# Swapping Residues on a Nanobody Against a DDE Tnp4 Domain

The surface this binder covers is a shallow patchwork. A strand rich in acidic side chains runs into a short loop and then the start of a helix. Beside it lies a loop of lysine, serine and prolines, and residues from near both ends of the chain complete the edge. The target is a bacterial DDE Tnp4 domain-containing protein, and the binder is a nanobody, a single antibody domain that grips with three loops, CDR1, CDR2 and CDR3.

Everything below, structures and outcomes alike, was computed, and nothing was measured in the laboratory. Whether any of these designs really binds is unknown.

Target sequence: MNVGTVFRWKDFPDPRDGGVKARWFIYLGDSGYLSQVLIAYPCTTTSQINHFQDGGDRRSHDHYLFKKSPKSPFEEDCILDFDEPPHTPRKSSLENNLSIEEKGELDEQTLRMIYNRVCRSRTYSKVILMDIHESFNKAGITGLKKPK

Starting nanobody: EVQLLESGGGLVQPGGSLRLSCAASGRTSSIAAMGWFRQAPGKGREFVATINWRGTSTYYGDSVKGRFTISRDNSKNTAYLQMNSLRAEDTAVYYCAAGRFFSRTNTGEETYDYWGQGTQVTVSS

Backbone model:
């Protein structure tokens, strides 16, 4: 799976909710054993986006809305939460998995924006950020500021 | 702010080969996919092939699969279409296209942001 791949995991085993859910992801890289992925939440209603507005439980979170369009691999409105705790599923869980649908790949300019916002987040450890940095460099996205 | 320039079109006999080039300039960091479409007289644009910006994933329209090969040169911001075993029905204006997202499942022209002016390919004896 390439850096910048957008995929849907139909039966994602979310360790935080104890259940299996369909979720969208952007592949940010790997450390050989663990993968680094950025979750995207479908937000097709006003109530789903209200979590990030005044009075919502995520109002202080840095976020980005992808609107549904023919020019986007997201098949619905999706919101990235850059202050979500990191997701690091086993790389083997992504390989040959029939519940994973690769939808497309993002451009370099968008991936640089994502990198910068992930690096500003206080929820990512330096180890995870360095894995992402190395993965982006190997993918040809160079000149990125190293994490502190 | 991306400009695409096709070259390499021309007249070729049935069974022959031709190589098209598409050079991209401008803000090429916003490109995730480069593709080819073609339009025969009196017809709509038909998807031919697409390649991701890294050159690691390709997809072909059914009418050209096995005969055409899309590739790119990472150092030159250029995509190529190698056309082999050409047939009269391949006669068309060939357009290069570029988009901000690479998709194998959505090959419609509406998914591409930038278009070249086209290059004529004519296959006749």
């Amino acid at each position: 799976m390439n850096v910048g791949t957008v995929f849907r995991w139909k039966d994602f085993p979310d360790p935080r909710d104890g259940g299996v859910k369909a979720r969208w992801f952007i592949y940010l890289g790997d450390s050989g054993y663990l993968s680094q992925v950025l979750i995207a939440y479908p937000c097709t209603t006003t109530s789903q986006i209200n979590h990030f507005q005044d009075g919502g439980d995520r109002r202080s979170h840095d976020h980005y809305l992808f609107k549904k369009s023919p020019k986007s691999p997201f098949e619905e409105d999706c919101i990235l939460d850059f202050d979500e705790p990191p997701h690091t599923p086993r790389k083997s869980s992504l390989e040959n998995n029939l519940s994973i649908e690769e939808k497309g790949e993002l451009d370099e300019q968008t991936l640089r924006m994502i990198y910068n916002r992930v690096c500003r987040s206080r929820t990512y450890s330096k180890v995870i950020l360095m894995d992402i940095h190395e993965s982006f460099n190997k993918a040809g996205i160079t000149g990125l500021k190293k994490p502190k | 702010e991306v400009q695409l320039l096709e070259s390499g079109g021309g007249l070729v006999q049935p069974g022959g080969s031709l190589r098209l080039s598409c050079a991209a300039s401008g803000r090429t960091s916003s490109i995730a996919a480069m593709g080819w479409f073609r339009q025969a007289p009196g017809k709509g644009r038909e998807f031919v092939a697409t390649i991701n910006w890294r050159g690691t994933s390709t997809y072909y329209g059914d009418s050209v699969k096995g005969r055409f090969t899309i590739s790119r040169d990472n150092s030159k911001n250029t995509a190529y279409l190698q056309m082999n075993s050409l047939r009269a029905e391949d006669t068309a204006v060939y357009y290069c296209a570029a988009g901000r997202f690479f998709s194998r499942t959505n090959t419609g022209e509406e998914t591409y942001d930038y278009w070249g002016q086209g290059t004529q390919v004519t296959v006749s004896s």

Residues are numbered sequentially along each chain. On the target, the strand contributes Glu102 to Glu105, the loop Leu106 and Asp107, and the helix Glu108 to Thr110. The neighboring loop spans Pro70 to Pro73, with Asn2, Val3 and Ala139 at the edge.

In the starting model, the binder's CDR3 did much of the work. Its Phe101 lay over the Pro70–Pro73 loop, Phe102 paired backbone to backbone with target Glu105, and Asp113 formed a salt bridge with target Lys71. CDR1 and CDR2 reached the helix and the edge.

Each trial was compared with the baseline, the best design so far. A swap joined the baseline only if its predicted binding was better; otherwise the baseline stayed as it was.

## Trial 1: Phe101Lys

Phe101Lys, in CDR3, was predicted to diminish binding by a wide margin. Phe101 had rested on the target's Lys71, Ser72, Pro73 and Leu106. With Lys101, the model no longer placed the binder reliably, so there were no new contacts to read. The likely reason is the loss of a broad aromatic ring that suited this partly nonpolar surface.

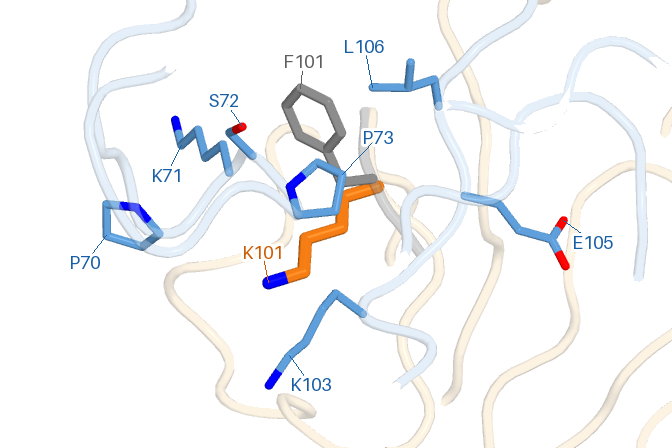
Phe101Lys, with the old side chain in gray, the new one in orange and target residues, including Lys71, Pro73 and Leu106, in blue. The close-ups each come from a single predicted structure, whose polar contacts are dashed; a bond that most other predictions lack is treated as absent in the text.

## Trial 2: Arg104Pro

By the score, Arg104Pro in CDR3 was level with the baseline. Arg104 had no lasting contact with the target in this model, and neither did Pro104. With nothing evident to lose at this position, an unchanged prediction is unsurprising.

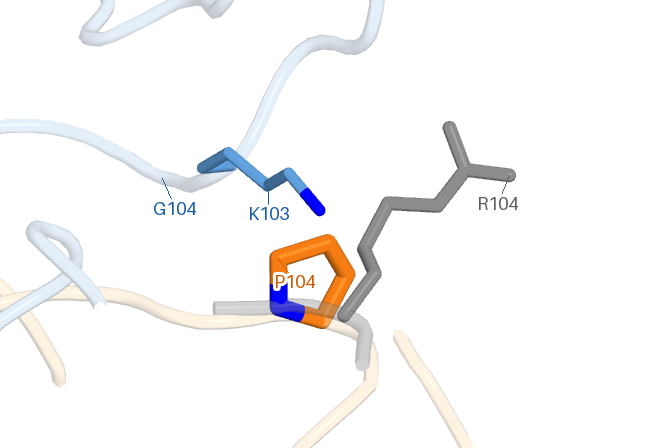
Arg104Pro in CDR3, shown near target residues Lys103 and Gly104.

## Trial 3: Asp113Asn

Asp113Asn, late in CDR3, was superior by the score, and Asn113 joined the baseline. Asp113 had packed against target Lys71 and formed a salt bridge with it. Asn113 kept the packing but, being uncharged, gave up the salt bridge. Meanwhile the backbone of the binder's Glu110 gained a hydrogen bond to Lys71, which may have more than repaid the loss.

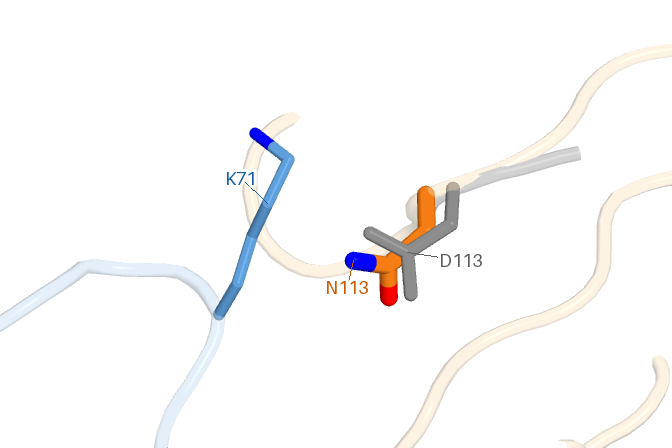
Asp113Asn in CDR3, shown beside target residue Lys71.

## Trial 4: Thr105Val and Asn113Pro

With Thr105Val and Asn113Pro made together in CDR3, the modelled interaction got weaker. Residue 105 grazed target Glu102 before and after, and Pro113 still packed on Lys71. What disappeared was the hydrogen bond from the backbone of Glu110 to Lys71. Proline's rigidity may have disturbed the loop, but the paired swaps leave their separate effects unknown.

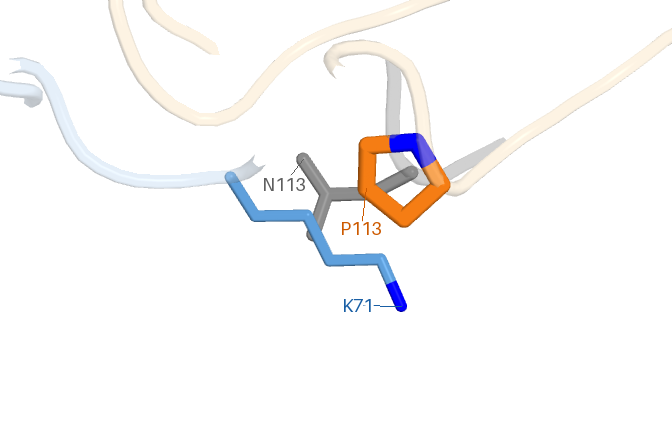
Asn113Pro, one of the paired swaps, shown beside target residue Lys71.

## Trial 5: Thr111Asp

Thr111Asp, also in CDR3, was far inferior by the score. Thr111 had lightly touched the target's Pro70 and Lys71; Asp111 kept only a light touch on Pro70. A negative charge may sit poorly against nonpolar proline, though contacts this slight don't fully explain so large a drop.

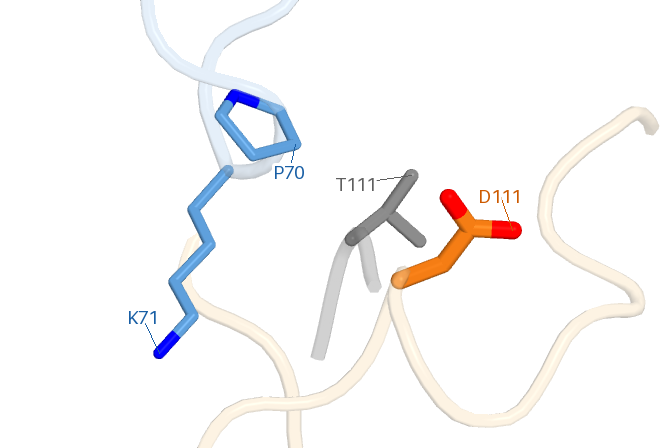
Thr111Asp in CDR3, shown near target residues Pro70 and Lys71.

## Trial 6: Arg100Tyr

Arg100Tyr, near the start of CDR3, was predicted to diminish binding. Arg100 had paired with target Asp107 through its backbone, formed a salt bridge with the same residue and hydrogen-bonded to Thr110. Tyr100 only skimmed Lys71, Glu105, Leu106 and Asp107. Tyrosine is neutral, so it probably could not replace arginine's positive charge beside Asp107.

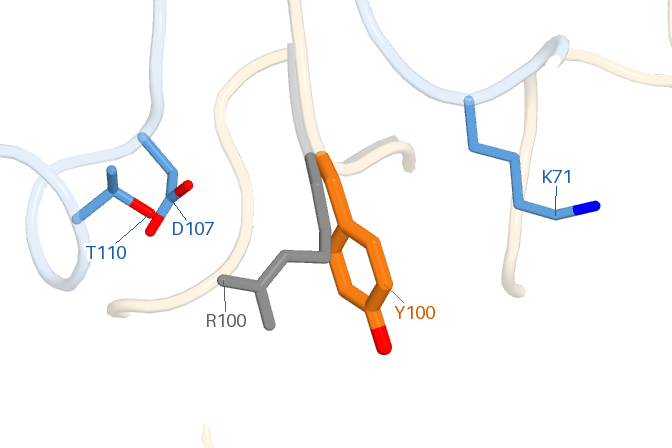
Arg100Tyr in CDR3, shown with target residues Lys71, Asp107 and Thr110.

## Trial 7: Arg100Lys

Arg100Lys left predicted binding essentially unchanged. Lys100 kept the backbone pairing with target Asp107, while the salt bridge and the hydrogen bond to Thr110 were gone from the model. Lysine does preserve the positive charge near Asp107, which may be why it was tolerated.

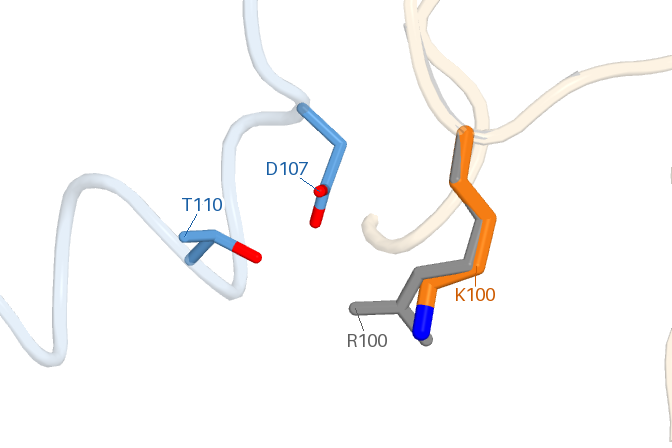
Arg100Lys in CDR3, shown with target residues Asp107 and Thr110.

## Trial 8: Trp53Tyr and Arg54Phe

Together, Trp53Tyr and Arg54Phe in CDR2 made the modelled interaction weaker. Residue 53 brushed target Glu108 either way. Arg54 had hydrogen-bonded to the backbone of Val3, formed a salt bridge with Glu105 and packed on Ala139; Phe54 kept only the packing. The loss of positive charge opposite Glu105 is a plausible cause, but this trial cannot assign the result to one swap.

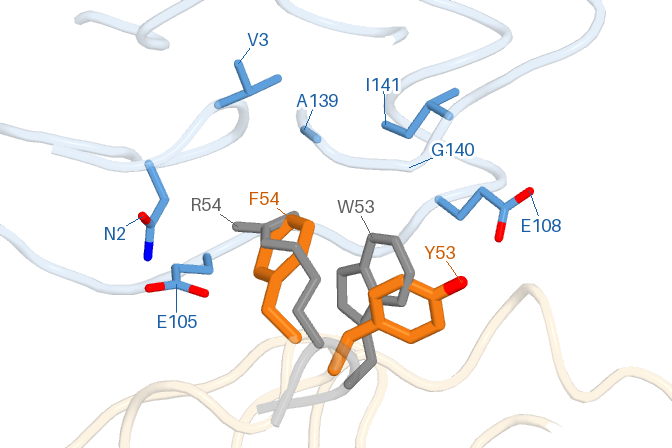
Trp53Tyr and Arg54Phe in CDR2, shown near target residues Val3, Glu105, Glu108 and Ala139.

## Trial 9: Trp53Asp

Trp53Asp was predicted to diminish binding sharply. Trp53 had made only light contact with target Glu108, yet with Asp53 the model lost any dependable placement of the binder. Asp53 would bring a negative charge toward the acidic Glu108, and repulsion between them may have contributed.

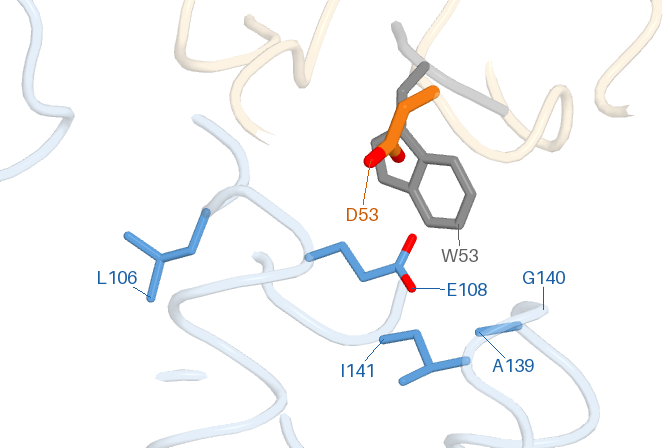
Trp53Asp in CDR2, shown near target residues Leu106, Glu108 and Ala139.

## Trial 10: Ile31Lys

Ile31Lys, in CDR1, was inferior by the score, and by a large margin. Ile31 had just touched target Asp107, and with Lys31 the binder could not be positioned with confidence. Opposite charges might have been expected to help here, so the contacts do not explain the fall.

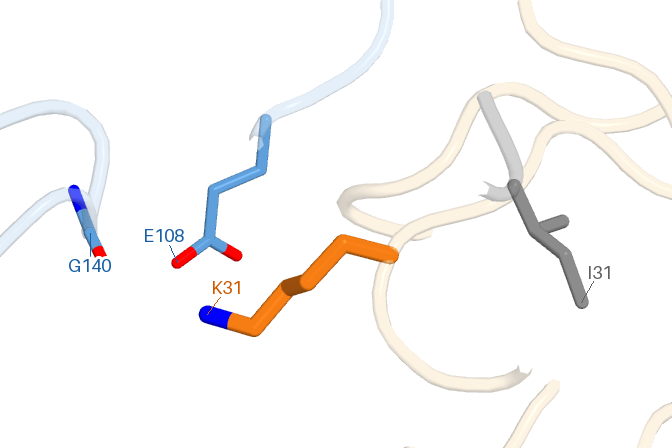
Ile31Lys in CDR1, with the variant laid onto the earlier design's pose near target residues Glu108 and Gly140.

## Trial 11: Thr111Ser and Asn113Asp

Thr111Ser and Asn113Asp, made together in CDR3, were predicted to diminish binding. Ser111 gained a hydrogen bond to the backbone of target Pro70, Asp113 regained the salt bridge with Lys71, and the binder's Ser29 now packed on Glu108. Against those gains, the backbone of Glu110 lost its hydrogen bond to Lys71. That loss may have outweighed them, though the swaps' effects can't be separated.

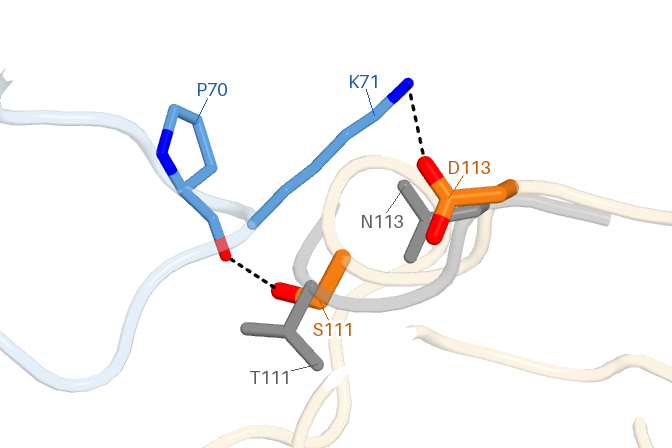
Thr111Ser and Asn113Asp in CDR3, shown with target residues Pro70 and Lys71.

## Trial 12: Ser29Ile and Thr111Val

Ser29Ile in CDR1 and Thr111Val in CDR3, made together, were predicted to boost binding, and both joined the baseline. Ser29 had paired through its backbone with target Glu108 and Gln109, which Ile29 only grazed. Val111 touched Pro70 and Lys71 as lightly as threonine had. The visible gains were at the binder's Arg104, which now packed on Glu102, formed a salt bridge with it and paired through its backbone with Lys103. Those new contacts may account for the improvement, but neither swap can be credited alone.

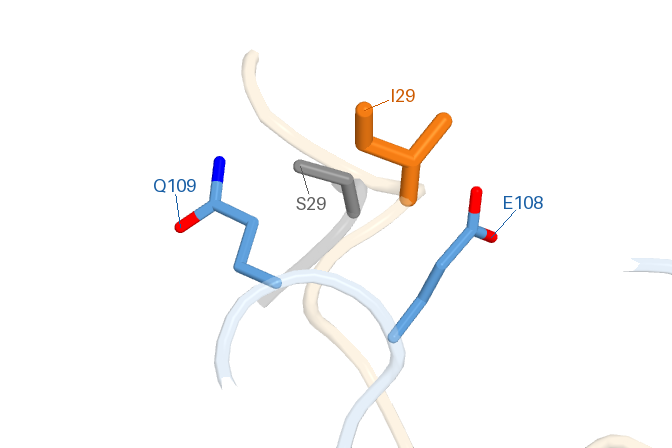
Ser29Ile, one of the paired swaps, shown near target residues Glu108 and Gln109.

## Trial 13: Phe101Thr

With Phe101Thr, the modelled interaction got much weaker. Phe101 now spread over target residues Lys71 to Pro73 and Lys103 to Glu105. Thr101 packed only on Lys71 and Pro73, although it gained a hydrogen bond to the backbone of Lys71, and the binder's Thr56 gained one to Asn2. As in Trial 1, the missing aromatic surface is the likeliest reason.

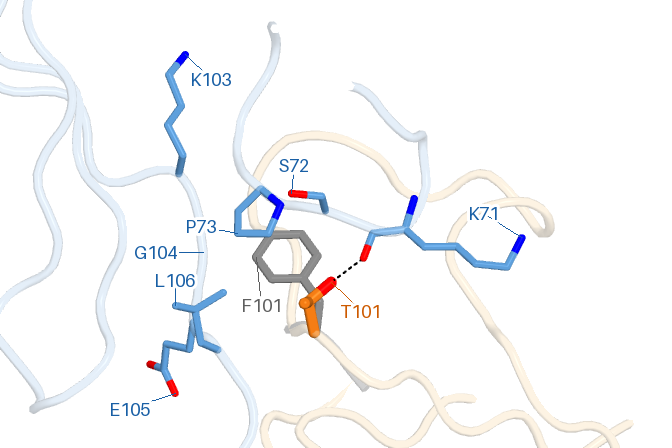
Phe101Thr in CDR3, shown with target residues Lys71, Pro73, Lys103 and Glu105.

## Trial 14: Arg54Asn

Arg54Asn, in CDR2, was far inferior by the score. Arg54 had packed on target Asn2, hydrogen-bonded to the backbone of Val3 and formed a salt bridge with Glu105. Asn54 merely touched Ala139. Thr56 gained a hydrogen bond to Asn2, but the binder's Arg104 lost its packing on Glu102 and Lys103 and its backbone pairing with Lys103. Asparagine is shorter and uncharged, so it probably could not stand in for arginine near Glu105.

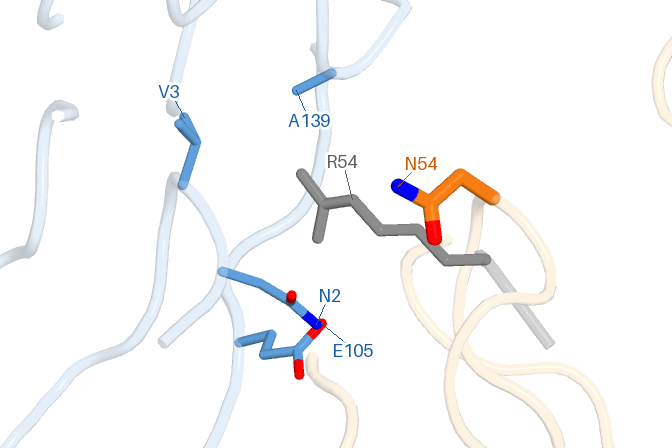
Arg54Asn in CDR2, shown with target residues Asn2, Val3, Glu105 and Ala139.

## Trial 15: Ser103Ile

Ser103Ile, in CDR3, was predicted to boost binding, and Ile103 joined the baseline. Ser103 had lightly touched target Lys103 and Gly104, whereas Ile103 packed on Ser72 and Pro73. Elsewhere, Thr56 gained a hydrogen bond to Asn2, and Arg100 gained packing on Asp107 and a hydrogen bond to Thr110. A larger, nonpolar side chain probably suits the surface around Pro73 better than serine does.

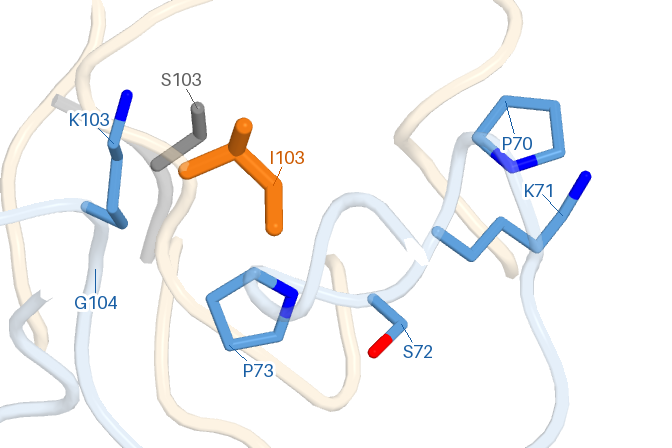
Ser103Ile in CDR3, shown with target residues Ser72, Pro73, Lys103 and Gly104.

## The overall best design

The best design overall was the one from Trial 15, carrying Ser29Ile, Ser103Ile, Thr111Val and Asp113Asn. Its predicted binding was far better than the starting nanobody's, and its interface was modelled with confidence.

Final nanobody: EVQLLESGGGLVQPGGSLRLSCAASGRTISIAAMGWFRQAPGKGREFVATINWRGTSTYYGDSVKGRFTISRDNSKNTAYLQMNSLRAEDTAVYYCAAGRFFIRTNTGEEVYNYWGQGTQVTVSS

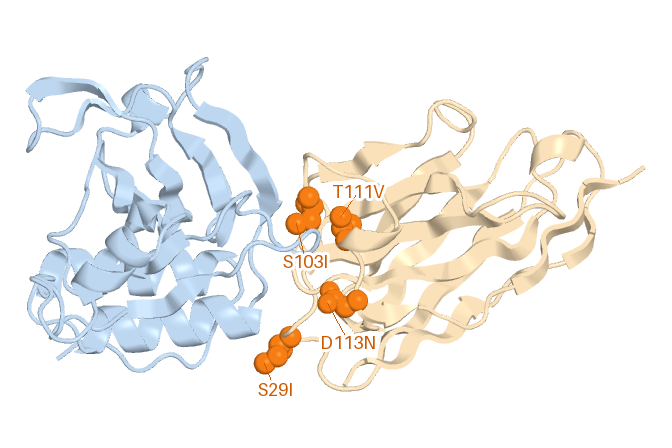
The whole final complex, with the target in pale blue, the binder in pale orange and the side chains that differ from the start as orange spheres.

## What this target wants from a binder

The predictions favor a large aromatic side chain at binder position 101, over the target's Lys71–Pro73 loop; both lysine and threonine there were far worse. Next to it, nonpolar isoleucine at 103 was preferred to serine.

The acidic stretch favors positive charge. Arginine at 54, near target Glu105, looks important: asparagine alone was much worse, and phenylalanine was worse in a paired trial. At 100, beside Asp107, arginine or lysine served about equally, but tyrosine did not. Arginine at 104 met Glu102 in the final model, though proline was neutral there in an earlier baseline, so its value now is untested.

Near Lys71, the predictions favor asparagine at 113 over aspartate, even at the cost of a salt bridge; proline there fared worse in a paired trial. At 111, aspartate is best avoided. Valine at 111 and isoleucine at 29 are supported only as a pair.

Finally, light contact does not mean freedom to change. Aspartate at 53 and lysine at 31 were both strongly disfavored, so the predictions support keeping tryptophan and isoleucine there.